Engineer: The target is a histidine kinase from Pseudomonadota: MSTRMTFLRIVLSLLLGASPLSGALFSAPFVGGAAQAQAPKLGNLASFRTIVADSKALLDKNDLPGAKARLKDLETAWDEAEAGLKPRAAADWHTLDKAIDRALTAVRATSPDLGACRSAVDDVVITIDRVAGKP

The starting binder is a 120-residue nanobody: QVQLQESGGGLVQAGGSLRLSCAASGSTSGINRMGWYRQAPGKEREQVAGIKRAGRTNYADSVKGRFTISRDNDTVYLQMNSLKPEDTAVYYCAADDIYSRFYGDDYDYWGQGTQVTVSS

Predicted starting complex, target first:
């Protein structure tokens, strides 16, 4: 049963020129290891991080309704920024989007567990820091 | 392992409505996103609508205002109103795992598809 409808992403031909004629020391195809992951891929995420930090502070005070409302602000801001952020680094965008969705799910549960909510919000902060490249 | 089963496709006149359903079974506790995709003959597959575990939805521009995605636990629905002949396609349900690294159109699980045909 072949499902041809997916998975073509693998054939990403790496077609870097190839021609190492002798001078050979083309072994320096590393054009300025500038390719090291030094710059953030998604851009500036500080405004989102602030909202998440506010939400965490509210959870630390056992203010679940406040945290739920503040996380709604995060949802709105994040979803509105999708068009500007996602094209920069789709994989990182989805990783953070999933973390945000987990936190929203936790606070919107029928009987929310504060410990689970705190853990999910902490995971968003950690994920922001990871996909932003760094402080 | 997750299995997705679509139902509700069929033949309908332009302007009519259909409601698709997709039930997930198996190890479903980790499902995060669910969505609907469609592929018409000779066309690339395109996303129609998506819904995330927290209830956030998105739609292709071509169906906004006419289609509504909804979700009840591990079952996702697509209400399709004001159908046009251009909506004729095989519709696929898709779902991903909460820990999946897939994004965009790359989902972990796909259904076999259900045909929707809109006659003019």

How does it sit?

Analyst: Every structure and binding effect here is a prediction model's judgment, not a measurement. Numbering is sequential along each chain, with no antibody scheme.

The nanobody lies against a helical surface. In CDR2, R56 forms salt bridges with target D79, D97 and D101, K52 pairs with target D97, and the backbone at R53 and A54 hydrogen-bonds to target D101. CDR3 covers target A90, A91, H94, K98 and R102. This design is the baseline until a variant scores above it.

Engineer: What does R53I do?

Analyst: Besides its backbone bond, binder R53 rests against target T105. The variant scores level with the baseline and is not kept. I53 has no lasting contact and the binder sits differently, so the arginine seems dispensable.

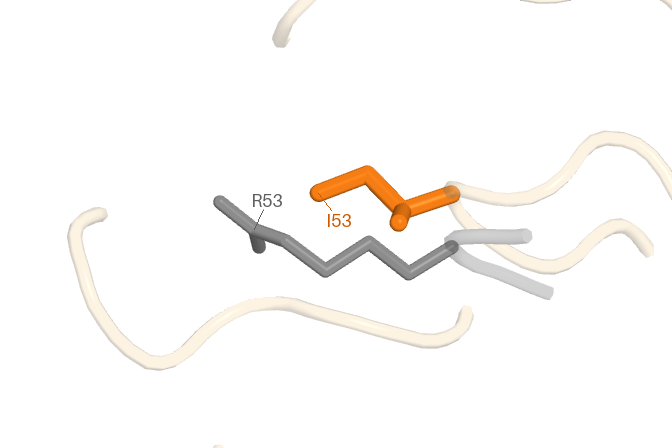
R53I, with the old binder laid onto the new pose, the old side chain gray and the new one orange; target residues, blue in close-ups, are too distant to be drawn. These views use one predicted model apiece and draw its polar contacts as dashes; some don't hold up in repeat predictions, and the text doesn't count them.

Engineer: And R33I, D97Y and I98T together?

Analyst: Binder R33 grazes target H94, binder D97 grazes target K98, and I98 lies against target R102. The trio is predicted to impair binding greatly. The model cannot place the variant reliably, and no single substitution can be blamed.

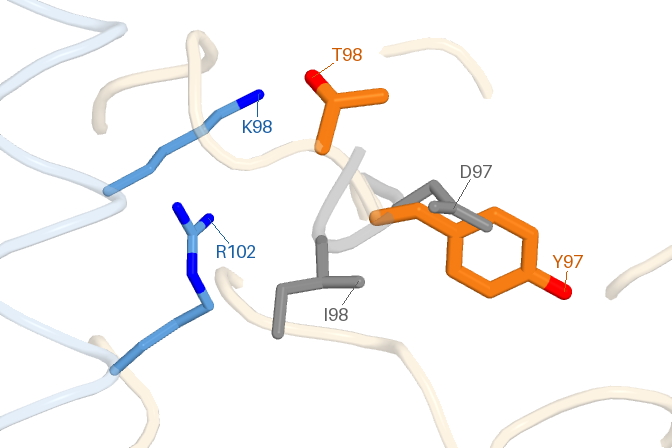
I98T and D97Y, laid onto the earlier pose, with target K98 and R102.

Engineer: What about R53N with A54K?

Analyst: Both original residues bond to target D101 through their backbone, and A54 also meets target L104 and R108. This is a poorer predicted binder, with no dependable placement. Lysine may be too large for alanine's spot, though the trial does not isolate it.

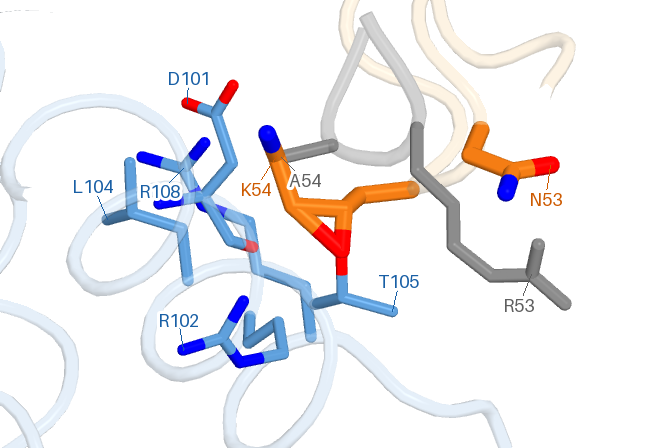
A54K and R53N with target D101, L104, T105 and R108.

Engineer: What happens with D97Y alone?

Analyst: Binder D97 only brushes target K98, and replacing it leaves predicted binding about the same, so the baseline stands. The pose shifts, but tyrosine brushes the same lysine. The earlier triple's loss therefore probably involves R33I, I98T or the combination.

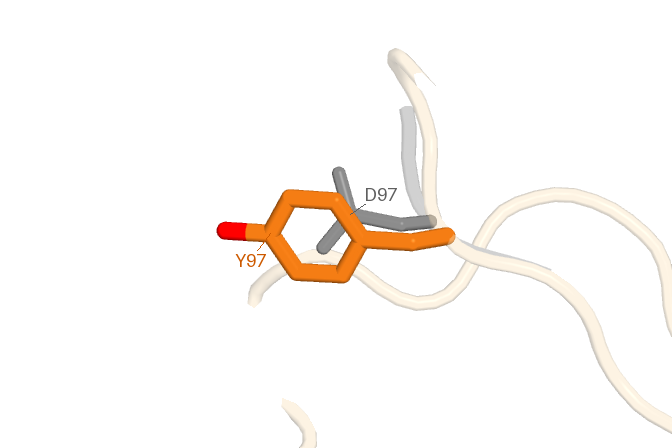
D97Y, with no target residue near enough to draw.

Engineer: How about N32Y, Y99S and Y103R?

Analyst: N32, in CDR1, lightly touches target K98 and D101. Binder Y99 has no stable partner, and Y103 covers target A90, A91 and H94. The set is predicted to improve binding and becomes the baseline.

In a shifted pose, Y32 hydrogen-bonds to target D97 and lies against target K98 and D101, while S99 and R103 make no persistent contact. The ring plausibly fills space that asparagine leaves open, but its share of the gain is uncertain.

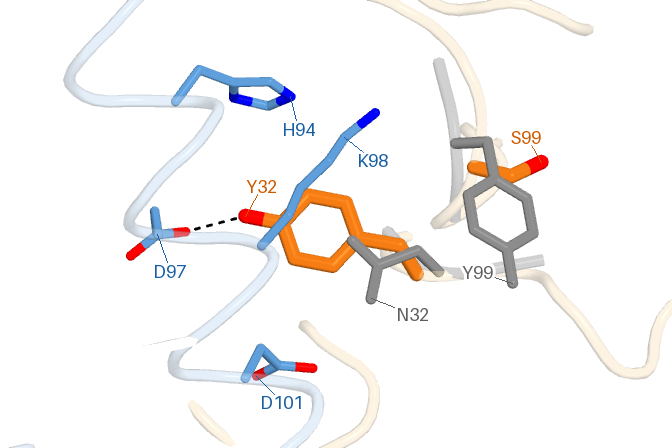
N32Y and Y99S with target H94, D97, K98 and D101.

Engineer: From there, what do Y32V, K52R and R56S do?

Analyst: Binder Y32 has those new contacts, K52 pairs with target D97, and R56 bridges target D79, D97 and D101. The variant scores far below the baseline and has no trustworthy pose. Serine can match neither arginine's reach nor its charge at that acidic cluster, a likely cause, though the other substitutions may contribute.

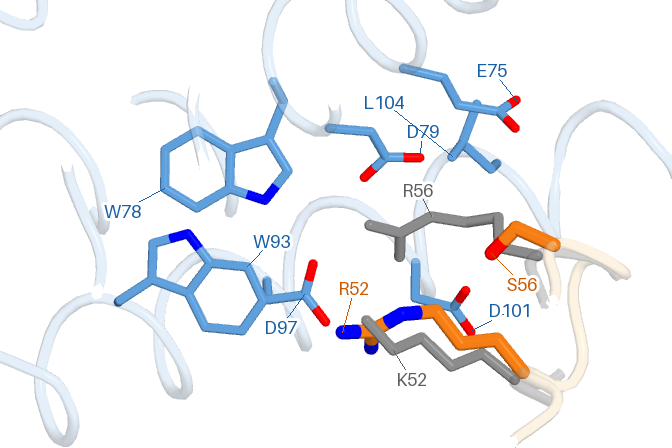
R56S and K52R, laid onto the earlier pose, with target E75, D79, D97 and D101.

Engineer: And Y32G with D97E?

Analyst: Binder Y32 engages target D97, K98 and D101, while binder D97 skims target K98. By the model, this variant is much less likely to bind. G32 loses hold of the target, and E97 still skims the lysine. Binder D96 and F102 pick up target K98 as the pose moves, apparently too little to replace the ring.

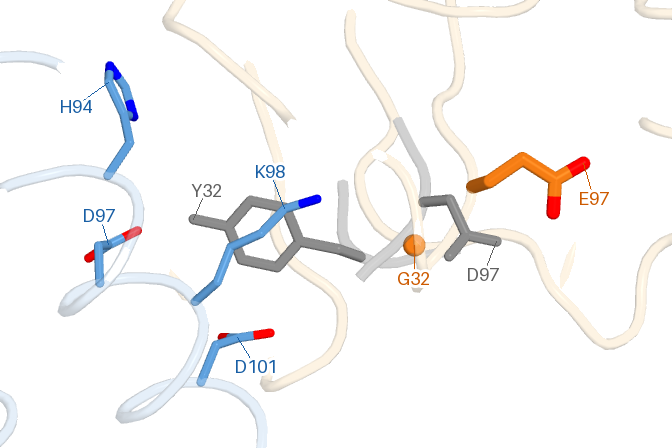
Y32G and D97E with target H94, D97, K98 and D101.

Engineer: What about Y32W?

Analyst: The tyrosine hydrogen-bonds to target D97 and leans on target K98 and D101. Tryptophan scores above it and is carried forward. With the pose adjusted, W32 keeps the packing without the hydrogen bond, suggesting that a broad aromatic face matters more here than the hydroxyl.

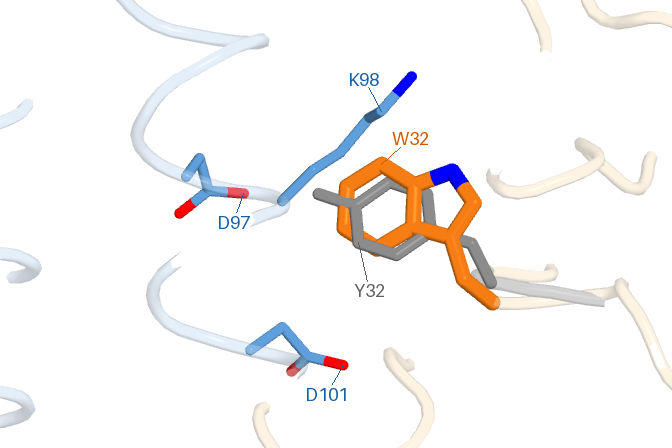
Y32W, with the old binder laid onto the new pose, beside target D97, K98 and D101.

Engineer: How do R33K and I98Y fare?

Analyst: Binder R33 grazes target H94. I98 sits against target K98 and R102, with a backbone bond to that lysine. The pair gives a better predicted binder, which becomes the baseline.

Y98 keeps those contacts and adds a hydrogen bond to target D101, while K33 still grazes the histidine. The pose shifts, bringing W32 against target D97 and giving target K98 a salt bridge from binder D96 and a backbone bond from binder D97. Tyrosine's ability to both pack and bond may explain the gain, but neither substitution is tested alone.

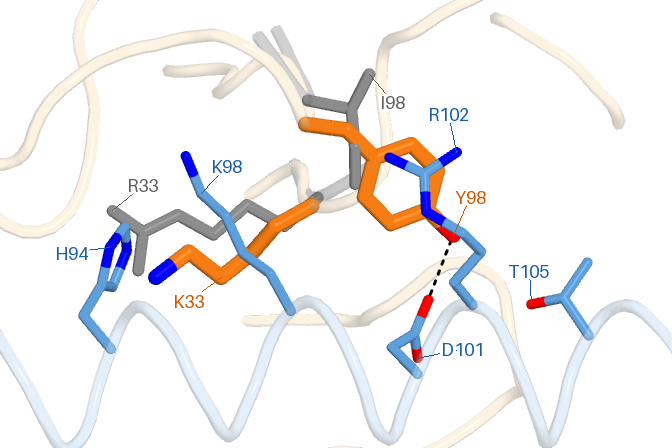
I98Y and R33K with target H94, K98, D101 and R102.

Engineer: What of W32P with R53S?

Analyst: Binder W32 spans target D97, K98 and D101, and R53 rests on target T105. The change is predicted to impair binding severely. P32 hardly reaches target D101. S53 hydrogen-bonds to target D101 and T105, but the binder moves and R56 loses part of its hold. The new bonds probably cannot make up for the missing aromatic surface.

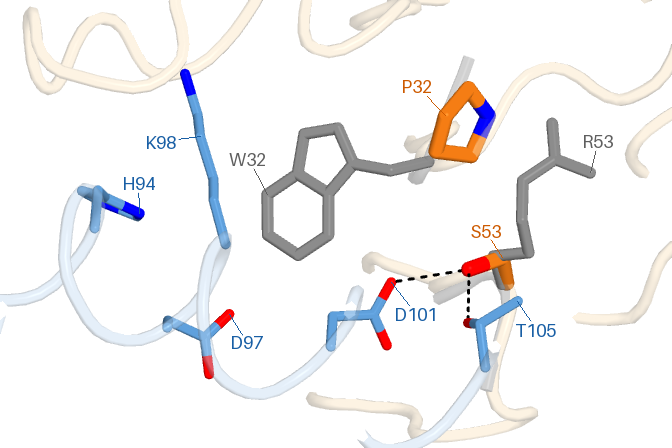
W32P and R53S with target D97, K98, D101 and T105.

Engineer: And F102V?

Analyst: In this baseline, binder F102 covers target A90, A91 and H94, the patch Y103 occupies in the starting design. Valine scores below it. V102 only brushes target H94 and K98, and contacts rearrange along CDR3. It seems too short to cover the patch.

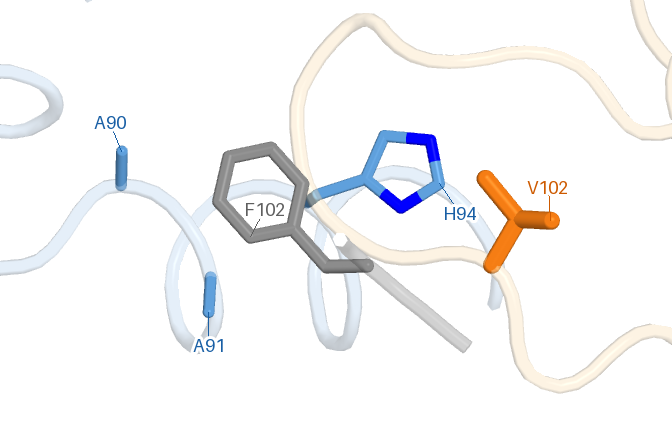
F102V with target A90, A91 and H94.

Engineer: What does D105N do?

Analyst: Binder D105 has no regular partner on the target. Predicted binding is essentially unchanged, and the baseline stays. N105 finds no partner either, so this charge appears to matter little.

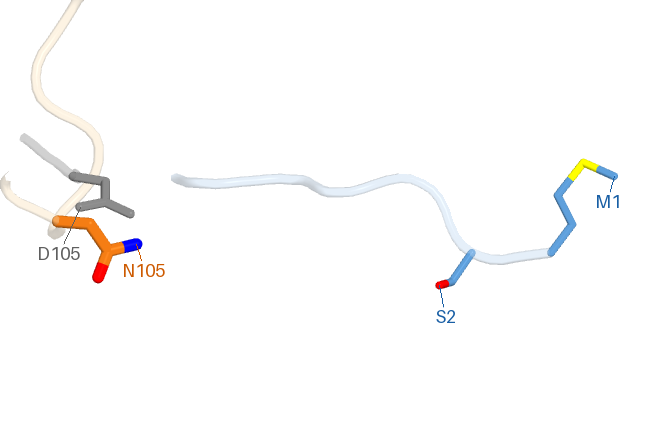
D105N with target M1 and S2.

Engineer: How about Y98R with D105L?

Analyst: Binder Y98 contacts target K98, D101 and R102, while D105 is free. The variant is a far poorer predicted binder. R98 puts a positive charge beside target R102, binder A54 and R56 lose some contacts, and L105 stays unengaged. Charge repulsion is the likeliest reason, although an effect of the leucine cannot be excluded.

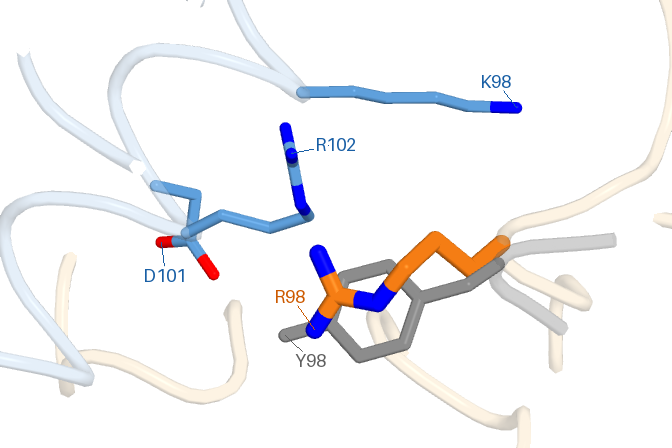
Y98R, with the old binder laid onto the new pose, beside target K98, D101 and R102.

Engineer: And F102L?

Analyst: This replaces the ring over target A90, A91 and H94. By the model, the variant is less likely to bind. L102 merely skims target K98, and the shifted binder loses its salt bridges to target K86 and K98, despite new contacts from R103 and G104. Taken with valine, this suggests the patch favors a flat ring over an aliphatic side chain.

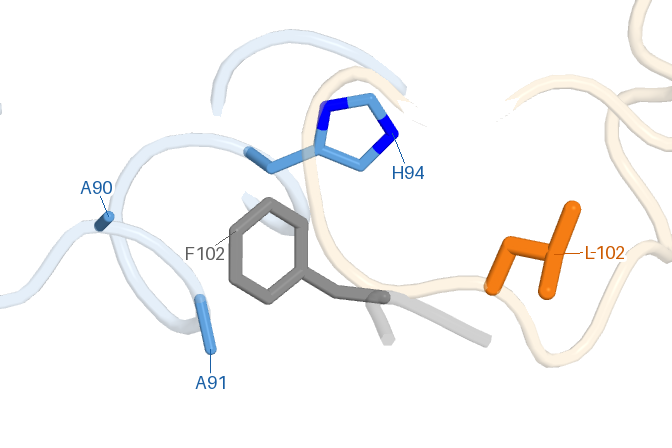
F102L with target A90, A91 and H94.

Engineer: What happens with R56M, D96Y and D97R?

Analyst: Binder R56 bridges the target's acidic cluster, while binder D96 and D97 hold target K98 by a salt bridge and a backbone bond, respectively. The variant scores far below the baseline, and its placement is uncertain. Removing complementary charges at both sites, while adding a positive one near the lysine, plausibly explains the loss.

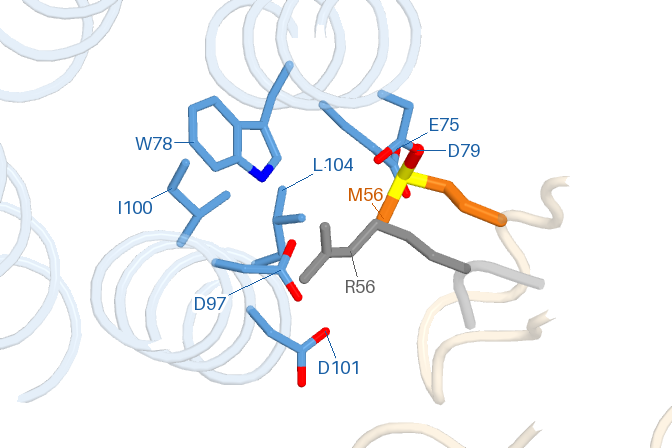
R56M with target E75, D79, D97 and D101.

Engineer: What about K33T?

Analyst: Binder K33 makes only glancing contact with target H94. The substitution is predicted to impair binding greatly. T33 has no lasting contact, and elsewhere binder A54, D96 and F102 lose their links to target T105, K98 and H94, respectively. The lysine's own contact does not explain so large an effect; it may support the neighboring loops.

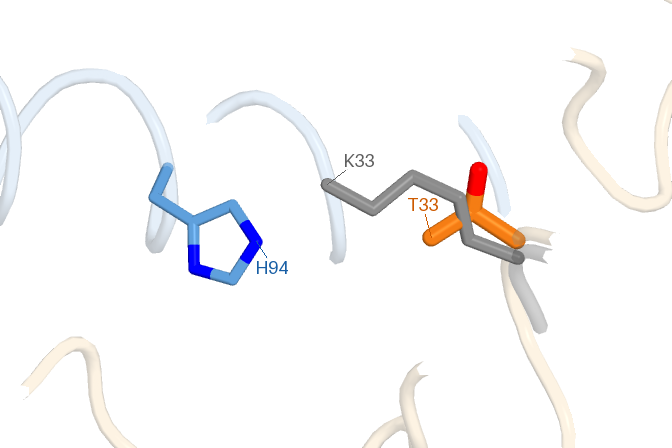
K33T with target H94.

Engineer: And D97Q?

Analyst: Binder D97 bonds to target K98 through its backbone. The variant scores about even with the baseline and is not adopted. Q97 keeps the bond, as expected for a main-chain contact.

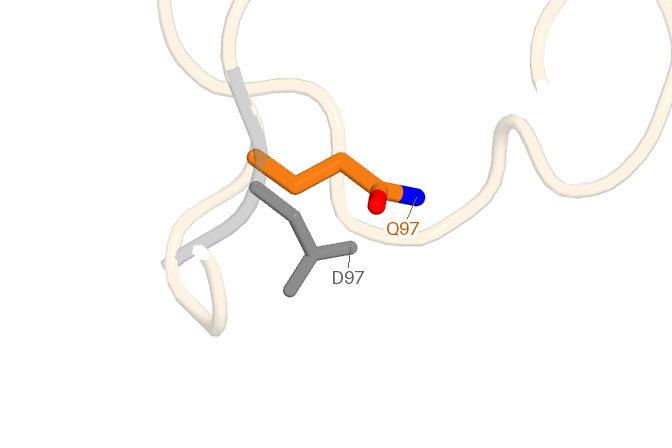
D97Q, with no target residue close enough to show.

Engineer: Which design is best overall?

Analyst: The one carrying N32W, R33K, I98Y, Y99S and Y103R. It is a far better predicted binder than the start, with a confidently modelled interface.

Its sequence is: QVQLQESGGGLVQAGGSLRLSCAASGSTSGIWKMGWYRQAPGKEREQVAGIKRAGRTNYADSVKGRFTISRDNDTVYLQMNSLKPEDTAVYYCAADDYSSRFRGDDYDYWGQGTQVTVSS

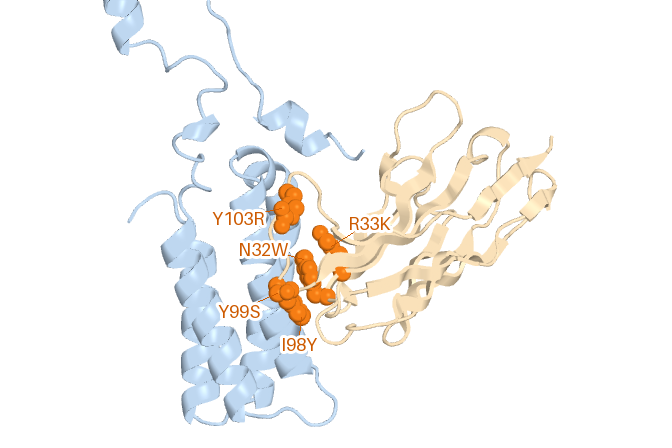
The final complex, with the target pale blue, the binder pale orange and side chains that differ from the start as orange spheres.

Engineer: What does this target want from a binder?

Analyst: The predictions favor matched charges and aromatic packing. Binder R56 and K52 supply positive charge to the cluster of target D79, D97 and D101, while binder D96 and D106 pair with target K98 and K86. The small A54 lets the backbone bond to target D101, T105 and R108.

Rings are favored at three binder positions: tryptophan at 32 over target D97, K98 and D101, tyrosine at 98 against target K98 and R102, and phenylalanine at 102 over target A90, A91 and H94. Binder position 33 appears to prefer a long, basic side chain, whereas 53, 97 and 105 tolerate the single substitutions tried.

The predictions argue against threonine at binder 33 and valine or leucine at 102. With less certainty, because those substitutions come in groups, they also argue against shrinking 32, enlarging 54, removing the arginine at 56 or placing a positive charge at 98.